The target was a DUF3297 domain-containing protein from Aquabacterium.

Target sequence: MSDNHAERPALPDHLAVDPRSPHHDRTVLAHDIGIRFNDKERHDVEEYCISEGWVKVAAGKTVDRKGRPLLIKLKGKVEVFYR

Starting minibinder sequence: QNFFFNIAEYEDPDDYEIELARIVIEQFEDYLEPEELQEAAYEVFLENKKELEKAMKKSPKAAAKEMKKIYKKAKKKIKKKLKKKKKKKKKKKK

Predicted starting complex, target first:
Amino acid sequence: MSDNHAERPALPDHLAVDPRSPHHDRTVLAHDIGIRFNDKERHDVEEYCISEGWVKVAAGKTVDRKGRPLLIKLKGKVEVFYR
Amino acid sequence: QNFFFNIAEYEDPDDYEIELARIVIEQFEDYLEPEELQEAAYEVFLENKKELEKAMKKSPKAAAKEMKKIYKKAKKKIKKKLKKKKKKKKKKKK
Repeated sequence: MSDNHAERPALPDHLAVDPRSPHHDRTVLAHDIGIRFNDKERHDVEEYCISEGWVKVAAGKTVDRKGRPLLIKLKGKVEVFYR
Repeated sequence: QNFFFNIAEYEDPDDYEIELARIVIEQFEDYLEPEELQEAAYEVFLENKKELEKAMKKSPKAAAKEMKKIYKKAKKKIKKKLKKKKKKKKKKKK
């Protein structure tokens, strides 16, 4: 049938871990998701967009002066998959 | 500045890009939004990525030297943006 992802929702084009984001999706995030950026898997991705070609990664424990977690946007090829 | 890279070699230039963006944001976050700072860092990094990759193949020391040059270029670009913002703030808001 639907062999590659039949048991799980289709991975969205844009996904964010931050529950305050309009791109947050608790149903998708309940699954174990892998992300490859420029053909290398990363484990520090907080947000991605496949069509626009970017990820946002946390810069360690650093917060900006407004107290928000510091995220760094990297532009490149994004692939996502369920583990 | 506290421009500083660990001795550990990054094998992926994307990790150097993250480091550049973090340092730029930490130095200039009082003056520009993080998004503006990241865009400036990205543009300069991209323009110099080939030279960085050459330096990475030579040694971590060469890569660190090239990253210092990239940071100086990013700082110059940011200071230019700040000059433009100061000109706009001179006009009275109505």

All structures and binding outcomes here were predicted by computer, and none was measured.

The first mutant combined F28Y and Y42H. The binder's Phe28, in helix 1, had no steady target contact, while Tyr42, in helix 2, packed on target Lys75. With these edits, predicted binding went up, and the mutant became the baseline. Tyr28 still made no lasting contact, His42 kept the packing on Lys75, and the binder's Asp30 lost its salt bridge to target Arg65. The contacts did not explain the gain.

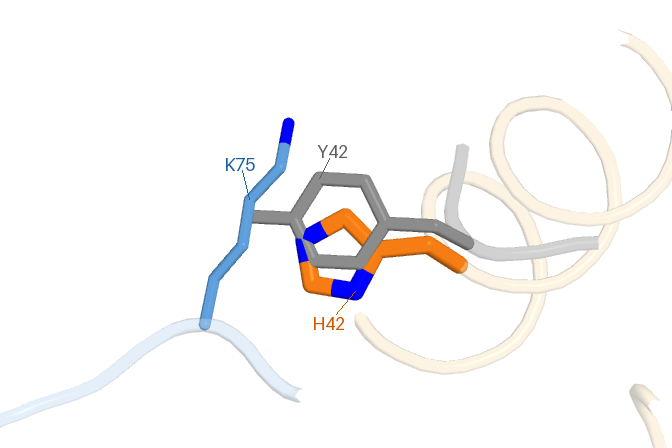
Y42H beside target Lys75, with the old side chain in gray, the new one in orange and target residues in blue. These views use one predicted model apiece and draw its polar contacts as dashes; the description keeps to bonds found in a majority of the models.

Mutant 2 carried D15Y and Q38M. Asp15, in helix 1, formed a salt bridge with target Arg42. Gln38, in helix 2, hydrogen-bonded to the backbone of target Leu71 and Lys73 and packed on Ile72. Against the baseline, the pair was predicted to give a far poorer binder. No reliable pose emerged. Tyrosine lacks the negative charge and methionine lacks the amide, so either loss could have been responsible.

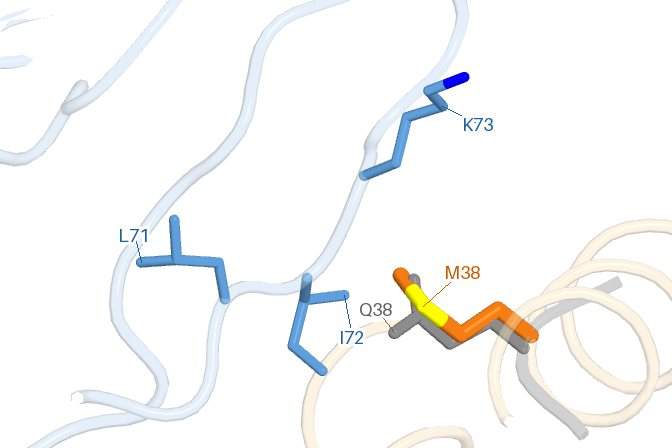
Q38M overlaid on the baseline pose, with target Leu71, Ile72 and Lys73.

E11K and I18T came next. The loop residue Glu11 only grazed target Lys40, whereas Ile18, in helix 1, packed against target Val57, Ala59, Ile72 and Leu74. This mutant was computed to bind far more weakly than the baseline. Its placement was uncertain. Threonine is smaller and more polar than isoleucine and probably covered that hydrophobic patch poorly, though it was not tested alone.

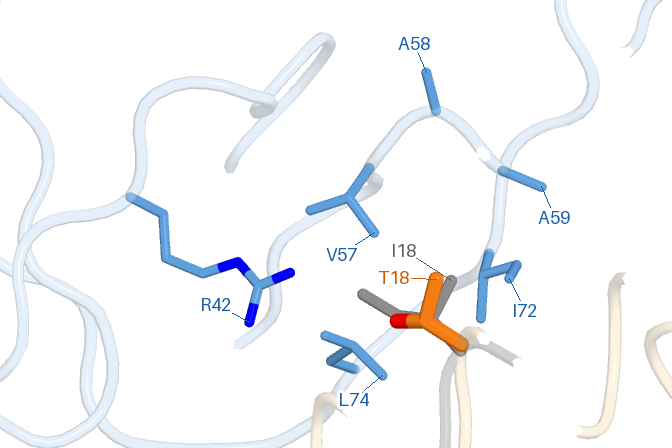
I18T among target Arg42, Val57, Ala58, Ala59, Ile72 and Leu74.

Mutant 4 paired D12N with I18P. Asp12, in a loop, made a salt bridge to target Arg42, and Ile18 sat on the hydrophobic patch. The edits left a much weaker predicted binder, with no dependable pose. Asparagine removed a charge, while proline offered less packing surface and, lacking a backbone NH, may have distorted helix 1.

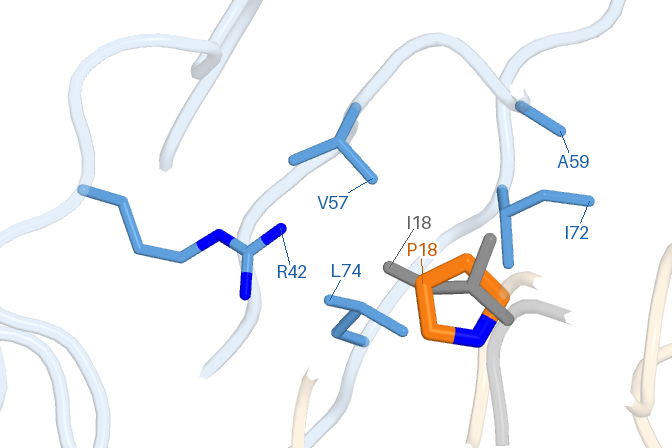
I18P with target Arg42, Val57, Ala59, Ile72 and Leu74.

In mutant 5, A21I replaced a helix 1 alanine resting on target Ile72, and H42E replaced the histidine on target Lys75. According to the prediction, the binder became far worse at holding the target. It had no convincing placement. Isoleucine may have crowded a gap sized for a methyl group. Glutamate might have paired with the lysine, but gave up the flat ring that tyrosine and histidine both supplied.

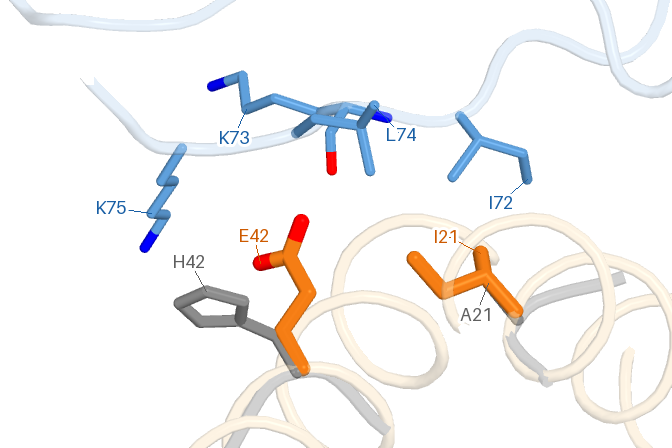
A21I and H42E overlaid on the baseline pose, with target Ile72, Lys73, Leu74 and Lys75.

Mutant 6 introduced E26V and P34N. Glu26, in helix 1, brushed target Thr62, and Pro34, in helix 2, had no regular partner. Once these edits were made, predicted binding rose, and both entered the baseline. Val26 still only brushed Thr62, and Asn34 lightly touched target Leu70. Nearby, the binder's Glu29 and Asp30 gained salt bridges to target Arg65. The benefit may have been indirect, through the positioning of the loop between the two helices.

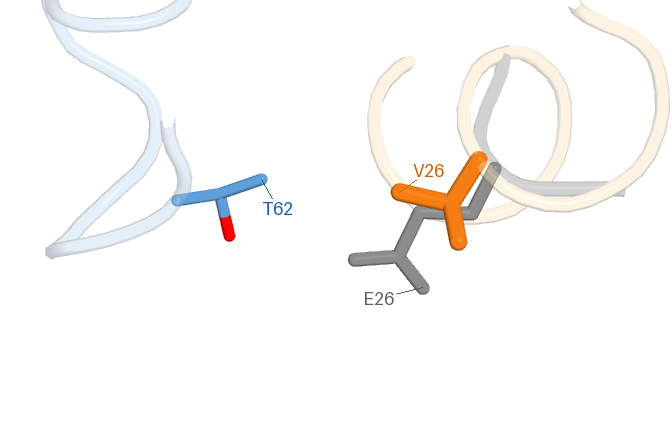
E26V next to target Thr62.

E11G and D15N followed, altering the glutamate that grazed target Lys40 and an aspartate paired with target Arg42. Relative to the baseline, a far poorer binder was predicted, and its pose was unresolved. Asparagine nearly matches aspartate in shape, which suggested that position 15 needed the charge itself. Glycine could also have loosened the preceding loop.

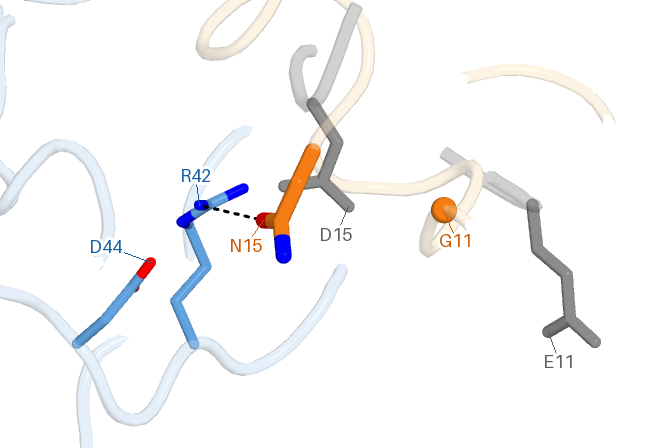
D15N and E11G with target Arg42 and Asp44.

Mutant 8 combined E9N and E11K in that loop, where Glu9 had no steady partner and Glu11 lay at the edge of target Lys40. It was computed to bind more strongly and became the baseline. Asn9 stayed clear of the target, Lys11 still just grazed Lys40, and the binder's Asp14 lost its hydrogen bond to target Asn38. No new contact accounted for the gain. Since lysine was acceptable here, I18T became the likelier cause of the drop in mutant 3.

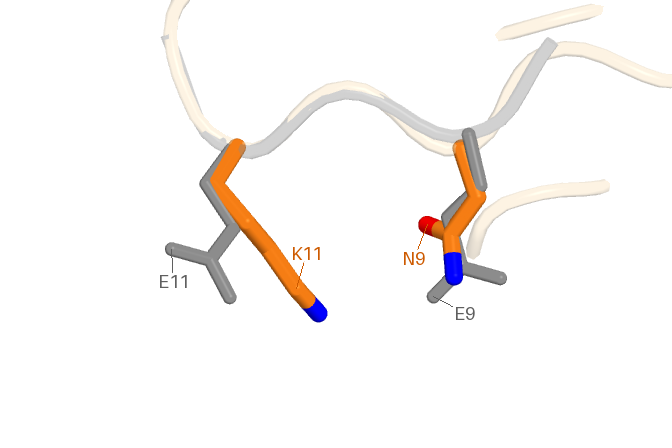
E11K and E9N, with no target residue near enough to draw.

Mutant 9 carried I18W and D30T. Ile18 packed on target Val57, Ala59, Ile72 and Leu74, and the loop residue Asp30 paired with target Arg65. These edits left a far weaker predicted binder that could not be placed reliably. Tryptophan was probably too bulky for the patch, so hydrophobicity alone seemed insufficient. Threonine also removed the charge facing Arg65.

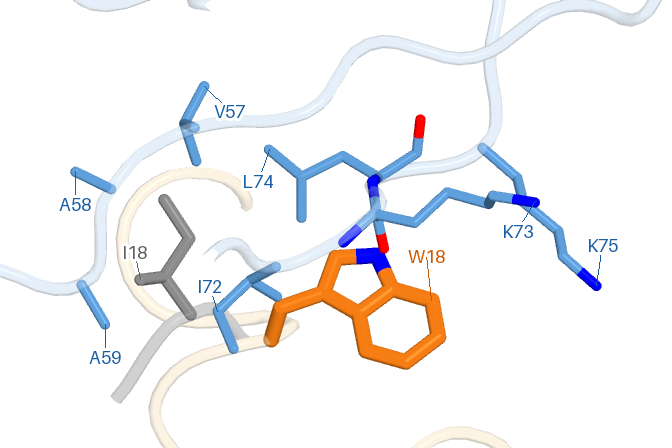
I18W overlaid on the baseline pose, with target Val57, Ala58, Ala59, Ile72, Lys73, Leu74 and Lys75.

D30Q and Q38S changed the aspartate bridging to target Arg65 and the glutamine bonded to the backbone of target Leu71 and Lys73. By the prediction, the binder held the target far less well. No trustworthy pose was found. Gln30 could not form a salt bridge, and Ser38, although polar, was probably too short to reach the backbone groups that the glutamine amide had engaged.

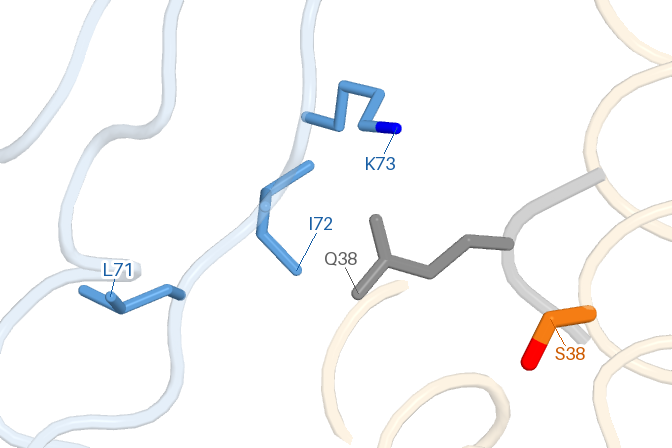
Q38S overlaid on the baseline pose, with target Leu71, Ile72 and Lys73.

Mutant 11 made E29W and N34S. In this baseline, the loop residue Glu29 packed on target Arg65 without a salt bridge, and Asn34 skimmed target Leu70. With both edits, predicted binding stayed about level, and neither was kept. Trp29 packed on target Asp64 and Arg65 and made a backbone hydrogen bond to Arg65, while Ser34 had no lasting contact. Position 29 apparently did not require a charge, and the added contacts brought no net gain.

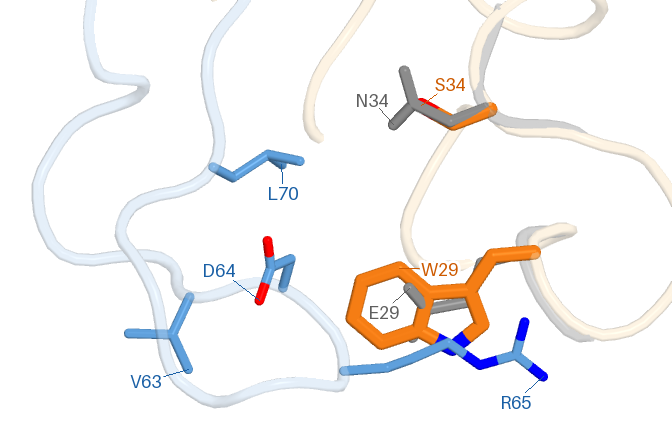
E29W and N34S with target Val63, Asp64, Arg65 and Leu70.

F4E and A64E altered a loop phenylalanine and a helix 3 alanine, neither in steady contact with the target. Against the baseline, the binder was predicted to be essentially unchanged, so the edits were not carried forward. Neither glutamate found a partner, and both were presumably too far from the interface to matter.

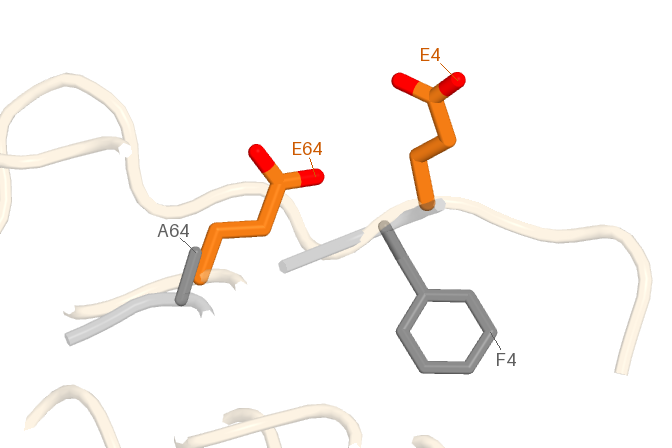
F4E and A64E, with no target residue within drawing range.

Mutant 13 combined I25N and E29G. Ile25, in helix 1, packed on target Leu70, and Glu29 lay against target Arg65. It was computed to bind more weakly than the baseline. Asn25 still packed on Leu70, but Gly29 hardly reached Arg65. A polar amide was probably a poorer match for leucine, and glycine lacked the packing surface that glutamate and tryptophan had both provided.

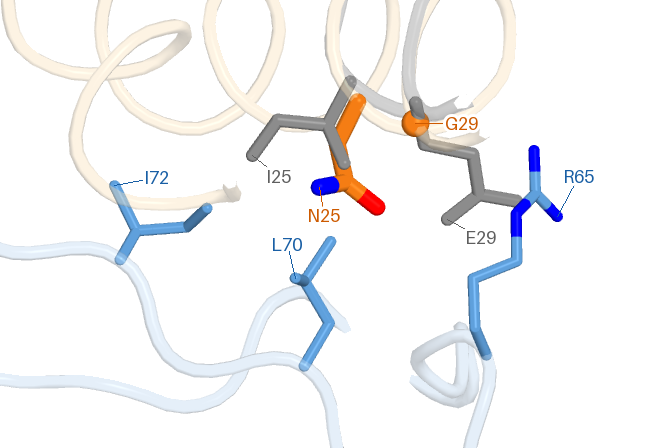
I25N and E29G with target Arg65, Leu70 and Ile72.

K11D and Q38W replaced the lysine grazing target Lys40 and the glutamine that bonded to the target backbone beside Ile72. They left a much weaker predicted binder with no settled pose. Position 11 had already accepted either charge, so Q38W was the stronger suspect. Like methionine and serine, tryptophan could not reproduce an amide that both donates and accepts hydrogen bonds.

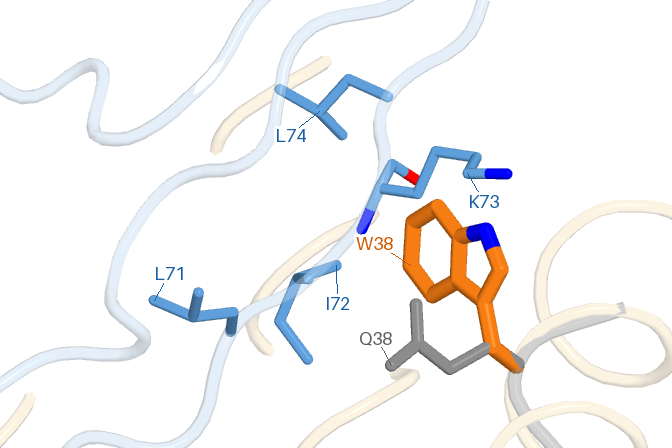
Q38W overlaid on the baseline pose, with target Leu71, Ile72, Lys73 and Leu74.

Mutant 15 carried D12M and I25L. Asp12 paired with target Arg42, and Ile25 rested on target Leu70. According to the prediction, the binder's hold became far worse, and its position was uncertain. Leucine's different branching may have mattered, but a pose had survived the more drastic Asn25. That pointed toward the lost charge at position 12, as in the mutant with D12N.

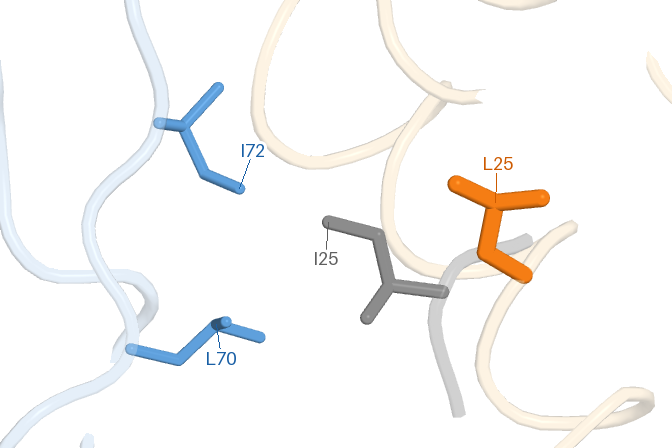
I25L overlaid on the baseline pose, with target Leu70 and Ile72.

E17D and D30G came next. Glu17, in helix 1, packed on target Leu74, and Asp30 bridged to target Arg65. With these edits, predicted binding fell steeply, leaving no reliable pose. Aspartate has one less methylene to lay against leucine and favors helices less. Glycine removed the salt bridge and may have slackened the loop. Still, earlier baselines had bound without that bridge in the prediction, so its loss alone was an incomplete explanation.

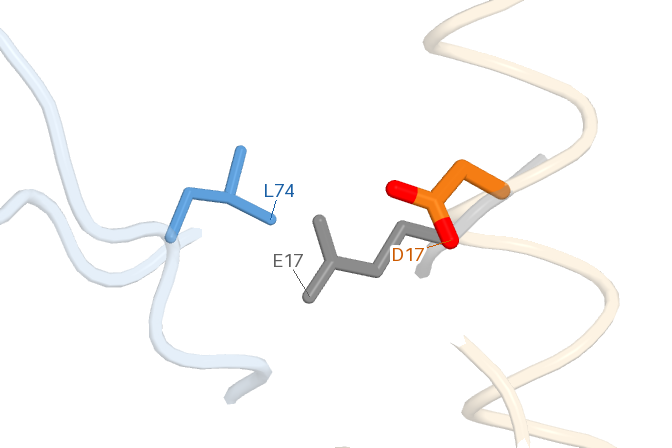
E17D beside target Leu74.

Mutant 17 paired D15W with E39A. Asp15 formed a salt bridge with target Arg42, and Glu39, in helix 2, formed one with target Lys75. Compared with the baseline, a far poorer binder was predicted. Neither Trp15 nor Ala39 kept a steady contact, although the binder's Asp14 gained packing on target Leu74. That contact apparently could not make up for losing both charge pairs.

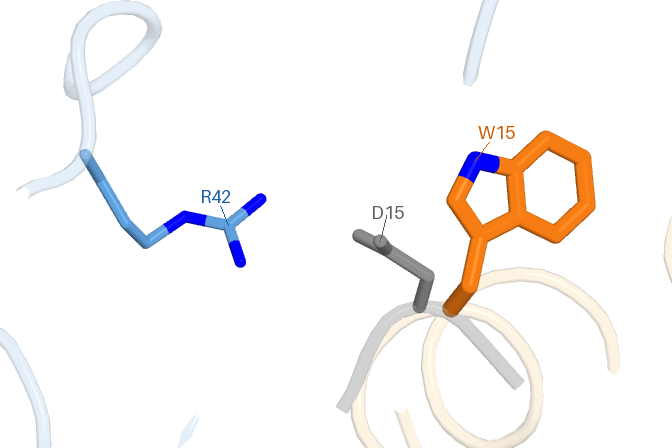
D15W beside target Arg42.

The best design overall was mutant 8, which carried E9N, E11K, E26V, F28Y, P34N and Y42H. It was predicted to bind far better than the start, with a confidently modelled interface.

Final sequence: QNFFFNIANYKDPDDYEIELARIVIVQYEDYLENEELQEAAHEVFLENKKELEKAMKKSPKAAAKEMKKIYKKAKKKIKKKLKKKKKKKKKKKK

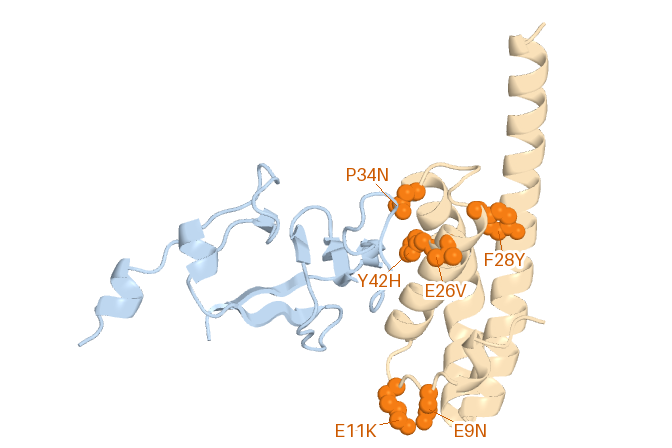
The final complex, with the target in pale blue, the binder in pale orange and side chains that differ from the start as orange spheres.

The predictions favored a closely fitting hydrophobic center: the binder's Ile18 on target Val57, Ala59, Ile72 and Leu74, a small Ala21 on Ile72, and Ile25 on Leu70. They also favored glutamine at binder position 38, where an amide could reach the backbone of the target strand at Leu71 and Lys73. Around this center, binder acids met target bases, with Asp12 and Asp15 on Arg42, Asp30 on Arg65 and Glu39 on Lys75. Further packing came from the binder's Asp14 on target Phe37, Glu17 on Leu74, Arg22 on Ala59 and Thr62, a sizeable side chain at 29 on Arg65, and a ring at 42 on Lys75.

Because edits came in pairs, these preferences remained inferences. The predicted gains came from peripheral edits that preserved the central contacts. The predictions argued against neutralizing those four acids, replacing Gln38, enlarging Ala21, or making position 18 polar, bulky or helix-breaking.